Researcher: The target is importin subunit beta-1 from flowering plants, possibly just one domain, and the binder is a nanobody.

Target sequence: MFVMPMLQSAAELSAHTSEADDEKLEYTNLLRNGILEAYSGIFQGIKNSTKTQLLIPHALHILQFLHSIYMEKDMDDVVMKTAIGVLGDLADTLGSNASSLFQQSLSSRDILSECLSSEDHLIKESAEWARLAIGRAIYV

Starting nanobody: QLQLVESGGGLVQAGGSLRLSCTASGSAGSMGWFRQGPGKEREFVAYINWLRGNTYYADSVKGRFTISRDNAKNTLYLQMNSLKSEDTAVYYCAAVDHERPYENVWGKGTRVTVSS

Modelled complex:
Amino acid sequence: MFVMPMLQSAAELSAHTSEADDEKLEYTNLLRNGILEAYSGIFQGIKNSTKTQLLIPHALHILQFLHSIYMEKDMDDVVMKTAIGVLGDLADTLGSNASSLFQQSLSSRDILSECLSSEDHLIKESAEWARLAIGRAIYV
Amino acid sequence: QLQLVESGGGLVQAGGSLRLSCTASGSAGSMGWFRQGPGKEREFVAYINWLRGNTYYADSVKGRFTISRDNAKNTLYLQMNSLKSEDTAVYYCAAVDHERPYENVWGKGTRVTVSS
Repeated sequence: MFVMPMLQSAAELSAHTSEADDEKLEYTNLLRNGILEAYSGIFQGIKNSTKTQLLIPHALHILQFLHSIYMEKDMDDVVMKTAIGVLGDLADTLGSNASSLFQQSLSSRDILSECLSSEDHLIKESAEWARLAIGRAIYV
Repeated sequence: QLQLVESGGGLVQAGGSLRLSCTASGSAGSMGWFRQGPGKEREFVAYINWLRGNTYYADSVKGRFTISRDNAKNTLYLQMNSLKSEDTAVYYCAAVDHERPYENVWGKGTRVTVSS
């Protein structure tokens, strides 16, 4: 997983963006979305492999990144949709290895419930898929 | 660091009521209650969302338990009514620490025993 340290560094830098004008916020959201899409691609690429357990340490950093994004004011809808997709991808890829994590995490419950309540149809649809993926990780 | 202190546990007869409290020492995100009965794994009971204040309950306690939060006192409550013997457990307060949100902060627990 040679790309994971670079993504983690980029995620940490994007999470420390101070309140800025609209142009800086828009650029930061494009960066965040690119980082999230890269995570999703990595998860899809290793799904159903014997190496999925190696993602557990990286998954925790990803969850911290997702939480920091969801606590930001004026969250972009595209970033929000991609973020809930990554939460679902994490559950789908790790399967039962993530069972304890999702059963006990209040942060994951917050992110999921926020997206399920969204007025944006695309965010809500992605959240429903994520809910099902989390359910499969917990119960099967 | 964020610390949680529970209180209000005790012995109560079936059909009775009890109110649990949990005071947070600092800024906490969402907060909730879990419980661990004899010989069982810790299970979710209820939680209240930080931003919107929405409440969520396990099916086994819906209609009998009410979670609430007093932000001014930084205190979480669980009102437990119509208690049953299966509610006997150690009750744990949990909260999101925004610096490490993937791991809950946990209290030490408060014991509730429901006698028949």

Where is the site?

Modeller: It is mostly helical, around target residues 60–73 and 101–117. Numbering runs sequentially along each chain, not by an antibody scheme. All structures and binding changes here come from computational prediction, not from laboratory measurement.

Researcher: What does the nanobody swap p.Glu99Asp do?

Modeller: Glu99 has no stable contact with the target. Predicted binding is unchanged, and the start remains the best design so far. Asp99 also finds no steady partner, which probably explains the indifference.

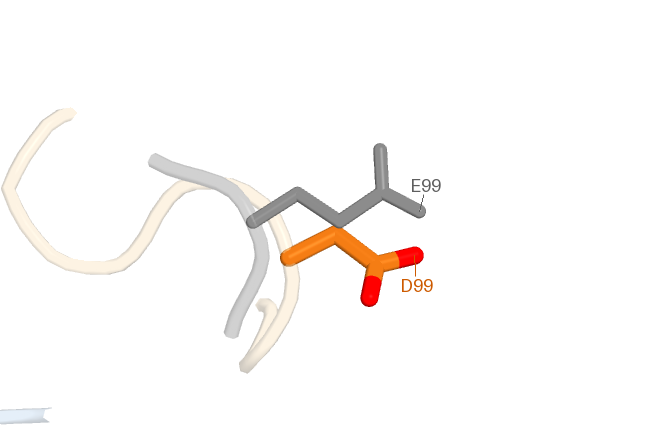
The p.Glu99Asp swap, with the old side chain gray and the new orange; target residues, blue in close-ups, are too distant to draw here. Throughout, dashed lines are the polar contacts of just the one model drawn; the text follows the consensus of the predictions, so the two can differ.

Researcher: And p.Ser30Asp + p.Pro101Gly?

Modeller: Ser30 hydrogen-bonds to target Asp110, and Pro101 rests against target Gln64 and His67. The mutant is far inferior by the score. No reliable pose emerges. Asp30 might repel target Asp110, but the two swaps' effects cannot be separated.

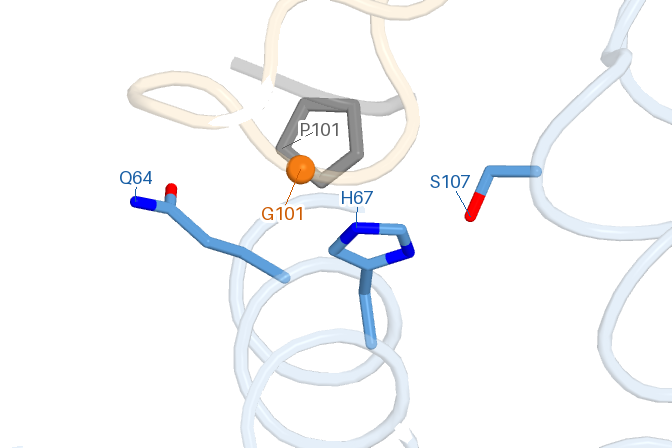
p.Pro101Gly overlaid on the earlier pose, with target Gln64, His67 and Ser107.

Researcher: What about p.Asn104Ile?

Modeller: Binder Asn104 hydrogen-bonds to the backbone of target Gln104 and Leu106, and lies against that leucine. Predicted affinity decreases sharply. The nanobody's placement becomes uncertain, plausibly because isoleucine's side chain cannot make those bonds.

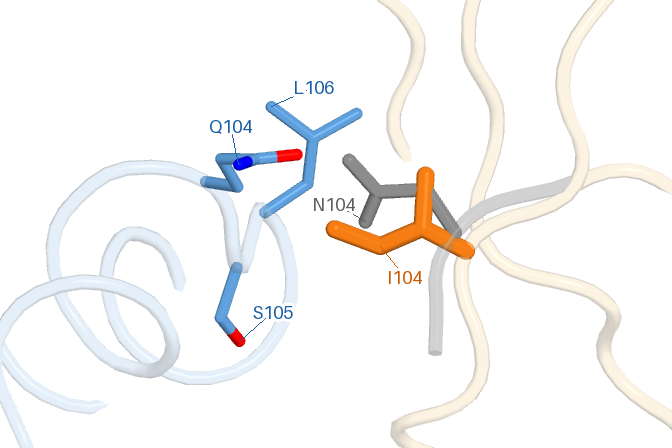
p.Asn104Ile overlaid on the earlier pose, with target Gln104, Ser105 and Leu106.

Researcher: How does p.Ala95Phe + p.Asn104Tyr fare?

Modeller: Ala95 grazes target Leu106, whose backbone binder Asn104 holds. Predicted binding is greatly reduced, with no trustworthy pose. Losing the amide, crowding by the rings, or both could be responsible.

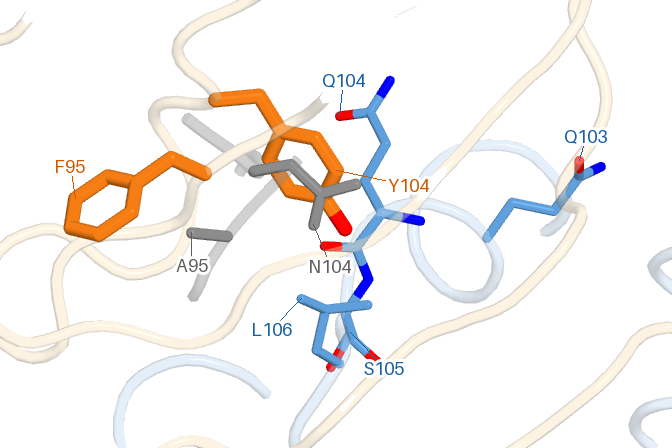
p.Ala95Phe + p.Asn104Tyr, with target Gln103, Gln104, Ser105 and Leu106.

Researcher: And p.Ala94Tyr + p.Pro101Ala?

Modeller: Ala94 only brushes target Leu106, while Pro101 meets target Gln64 and His67. By the score, this mutant is far inferior. There is no dependable pose, so contacts cannot explain the loss.

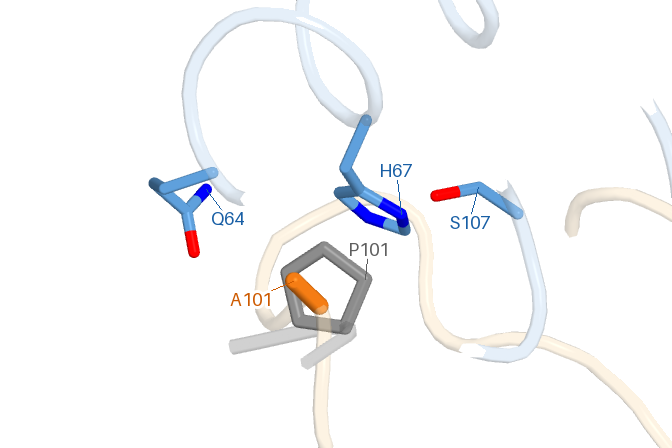
p.Pro101Ala, with target Gln64, His67 and Ser107.

Researcher: What happens with p.Ser30Thr + p.Asn49Gly?

Modeller: Both old residues hydrogen-bond to target Asp110. Predicted affinity increases, making this the best design so far. Thr30 keeps the bond and nestles against target Leu106 and Asp110, while Gly49 hardly reaches the aspartate. Binder Tyr47 trades its bond to target Asp110 for one to target Ser113, binder Trp50's backbone bonds to the aspartate, and binder Leu51 meets target Glu114. Threonine's methyl may add packing while glycine makes room, though neither swap is isolated.

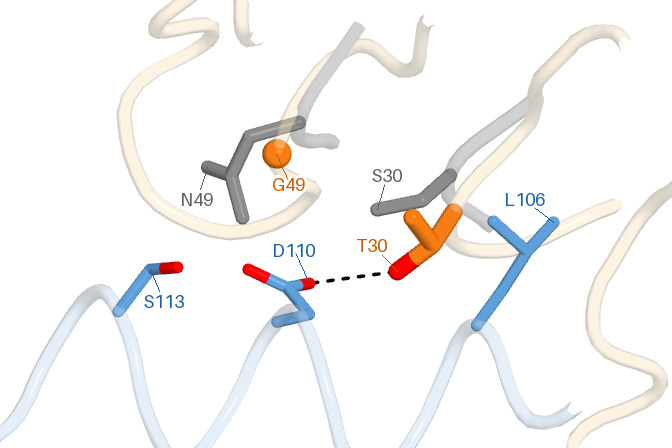
p.Ser30Thr + p.Asn49Gly, with target Leu106, Asp110 and Ser113.

Researcher: On that background, what about p.Thr30Val + p.Asn104Asp?

Modeller: Thr30 bonds to target Asp110 and Asn104 to the target backbone, and both touch target Leu106. Predicted binding is reduced. The pose shifts: Val30 touches target Asp110 without bonding, Asp104 has no lasting contact, and binder Leu51 and Val96 lose packing. Both swaps remove hydrogen-bond donors, a likely cost.

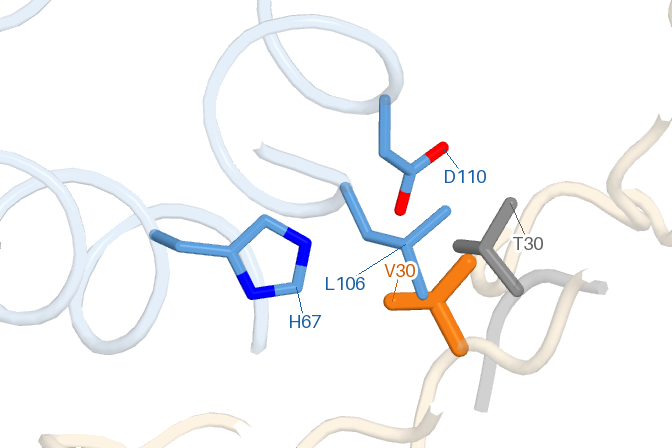
p.Thr30Val, with target His67, Leu106 and Asp110.

Researcher: And p.Leu51Asp + p.Tyr56Asn?

Modeller: Leu51 lies against target Tyr70 and Glu114, and Tyr56 against target Ser113. Predicted affinity decreases steeply. Asp51 forms a salt bridge with target Lys73, while Asn56 scarcely reaches the serine. The new charge pair apparently cannot offset lost packing, and target Glu114 may repel the added acid.

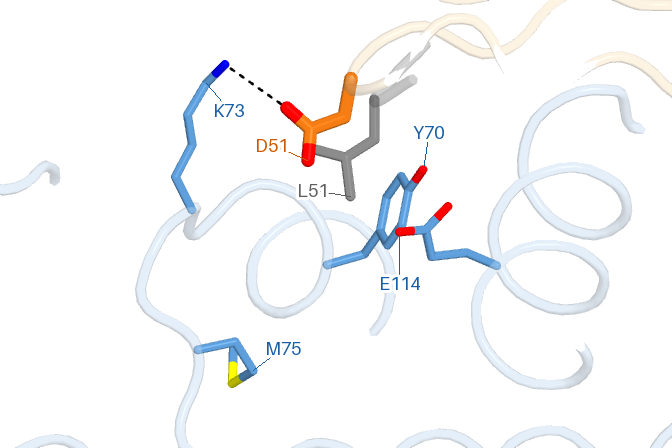
p.Leu51Asp, with target Tyr70, Lys73, Met75 and Glu114.

Researcher: What does p.Thr30Trp + p.Arg100Thr do?

Modeller: Thr30 sits against target Leu106 and Asp110, whereas Arg100 just skims target Gln64. The mutant is far inferior by the score and cannot be placed confidently. Tryptophan may be too bulky here, although the arginine's loss could contribute.

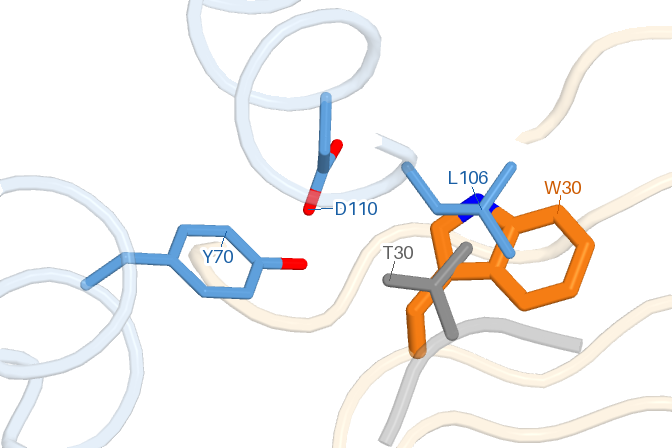
p.Thr30Trp, with target Tyr70, Leu106 and Asp110.

Researcher: And p.Thr30Asn alone?

Modeller: This replaces the same threonine, with its bond to target Asp110. Predicted binding is greatly reduced, and the pose is unreliable. Asparagine can also donate hydrogen bonds, so polarity seems insufficient: a short hydroxyl side chain probably has the geometry needed.

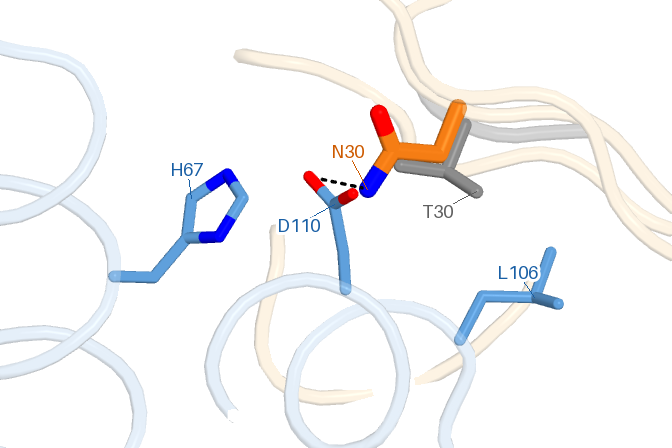
p.Thr30Asn, with target His67, Leu106 and Asp110.

Researcher: How about p.Ala95Trp + p.Pro101Ala?

Modeller: Ala95 has marginal contact with target Leu106, and Pro101 leans on target Gln64 and His67. Predicted affinity decreases greatly, leaving no credible pose. Both mutants with a large ring at binder position 95 fare badly, suggesting crowding, but each carries another swap.

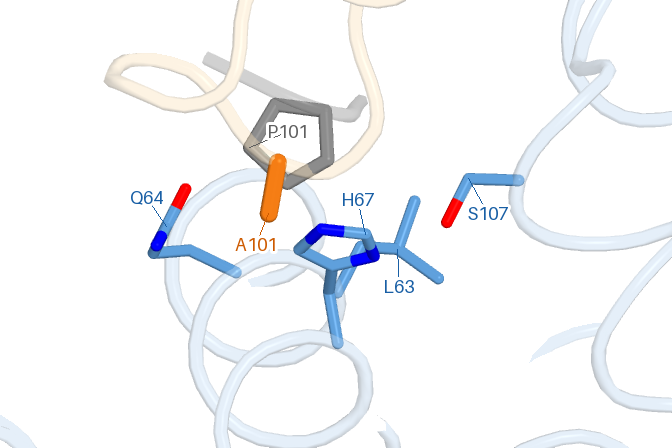
p.Pro101Ala overlaid on the earlier pose, with target Leu63, Gln64, His67 and Ser107.

Researcher: And p.Leu51Val + p.His98Leu?

Modeller: Leu51 touches target Tyr70 and Glu114. His98 rests on target Met71 and bonds to target His67 and, through its own backbone, target Gln64. The mutant is superior by the score and becomes the best design so far. Val51 keeps both partners, while Leu98 keeps only the methionine. Binder Tyr102 gains contact with target His67 and a bond to target Leu101's backbone, and binder Arg42 reaches target Gln104, though binder Val96 and Pro101 lose some packing. Leucine may suit the nonpolar methionine, but either swap could drive the gain.

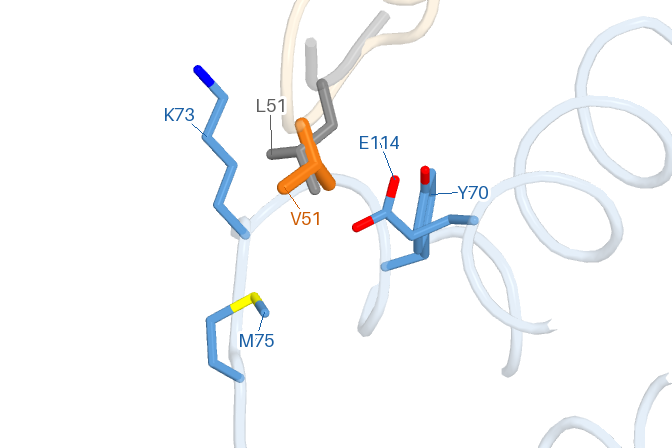
p.Leu51Val, with target Tyr70, Lys73, Met75 and Glu114.

Researcher: What about p.Arg52His + p.Tyr102Gln?

Modeller: Arg52 forms a salt bridge with target Glu114. Tyr102 lies among target Leu60, Leu63, Gln64, His67, Ser105, Ser107 and Ser108, bonding to target Ser105 and Leu101's backbone. Predicted binding is sharply reduced. His52 still hydrogen-bonds to the glutamate, but Gln102 touches only target Gln64. Losing the ring's broad contact probably hurts, as may losing the salt bridge.

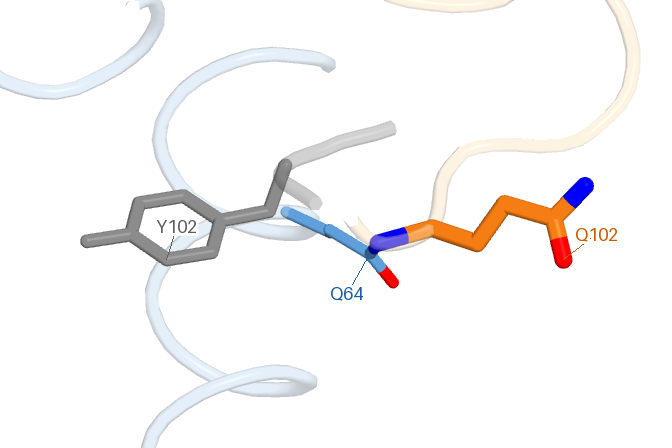
p.Tyr102Gln, with the old binder overlaid on the new pose and target Gln64 drawn.

Researcher: And p.Pro101Gly alone?

Modeller: Pro101 now rests against target His67 and Ser68. Predicted binding is improved, and this becomes the best design so far. The backbones of binder Gly101 and Asp97 both bond to target His67, perhaps because glycine lets the loop settle differently. That casts suspicion on Asp30 in the earlier pairing, although the background has changed too.

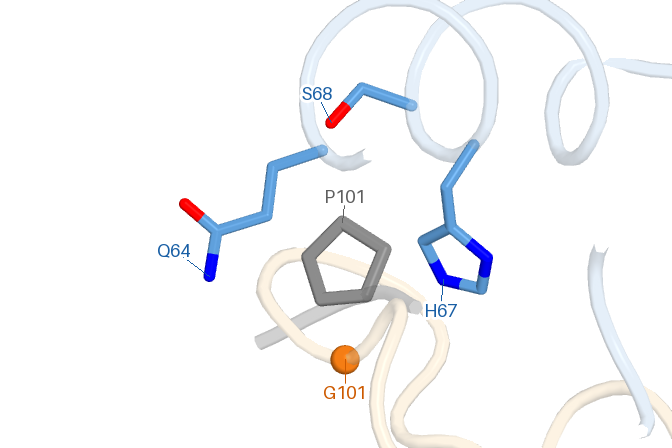
p.Pro101Gly, with target Gln64, His67 and Ser68.

Researcher: What does p.Tyr102Leu do?

Modeller: Tyr102 occupies the same pocket, now also bonding to target Ser108. Predicted affinity decreases greatly. Leu102 touches only target Leu63 and Gln64, and binder Asp97 loses its bond to target His67. Hydrophobicity alone seems unable to replace tyrosine's reach and hydroxyl.

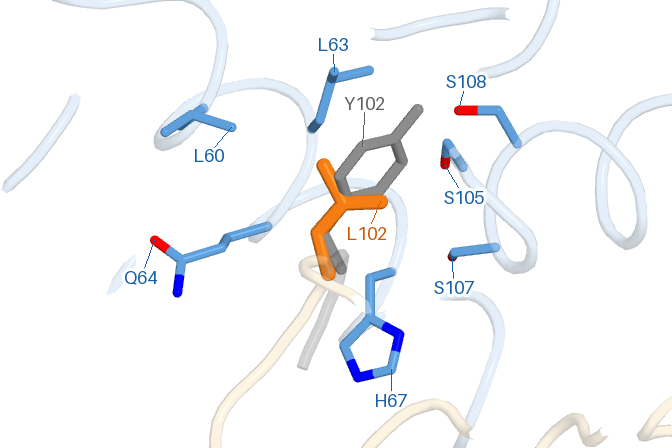
p.Tyr102Leu, with target Leu60, Leu63, Gln64, His67, Ser105, Ser107 and Ser108.

Researcher: And p.Trp50Val + p.Tyr102Phe?

Modeller: Trp50 covers target Tyr70, Met71 and Lys73 and bonds to the methionine's backbone. Tyr102 bonds to target Leu101, Ser105 and Ser108. This mutant is far inferior by the score. Val50 retains only packing with target Met71 and its own backbone bond to target Asp110. Phe102 keeps much of the packing but none of the hydrogen bonds. The missing indole, the missing hydroxyl or both probably account for the loss.

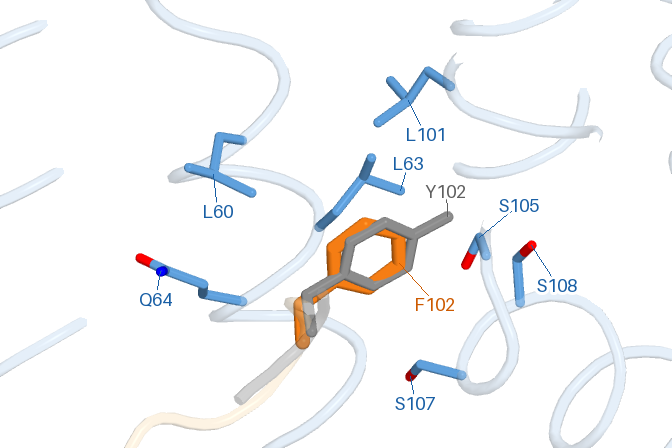
p.Tyr102Phe, with target Leu60, Leu63, Gln64, Leu101, Ser105, Ser107 and Ser108.

Researcher: Which design ranks highest overall?

Modeller: The one carrying p.Ser30Thr + p.Asn49Gly + p.Leu51Val + p.His98Leu + p.Pro101Gly. It is far superior to the start by the score, with a confidently predicted interface.

Its sequence: QLQLVESGGGLVQAGGSLRLSCTASGSAGTMGWFRQGPGKEREFVAYIGWVRGNTYYADSVKGRFTISRDNAKNTLYLQMNSLKSEDTAVYYCAAVDLERGYENVWGKGTRVTVSS

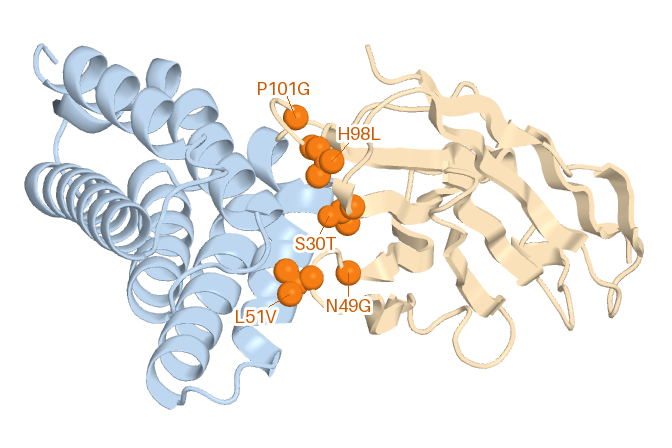
The final complex, with the target pale blue, the binder pale orange and side chains that differ from the start as orange spheres.

Researcher: What does this target want from a binder?

Modeller: The predictions favor tyrosine at binder position 102, combining broad ring packing with hydrogen bonds; asparagine at 104, holding the backbone of target Gln104 and Leu106; and a small hydroxyl side chain at 30, facing target Asp110. They also favor glycine at 101, where the binder's backbone meets target His67.

With less certainty, since these positions change only in pairs, they favor binder Gly49, Trp50 and Leu98 against target Met71, a compact nonpolar residue at 51, and Arg52 opposite target Glu114. They argue against replacing binder Tyr102 or Asn104 or lengthening residue 30, and tentatively against acids at 30 or 51 and large rings at 94 or 95.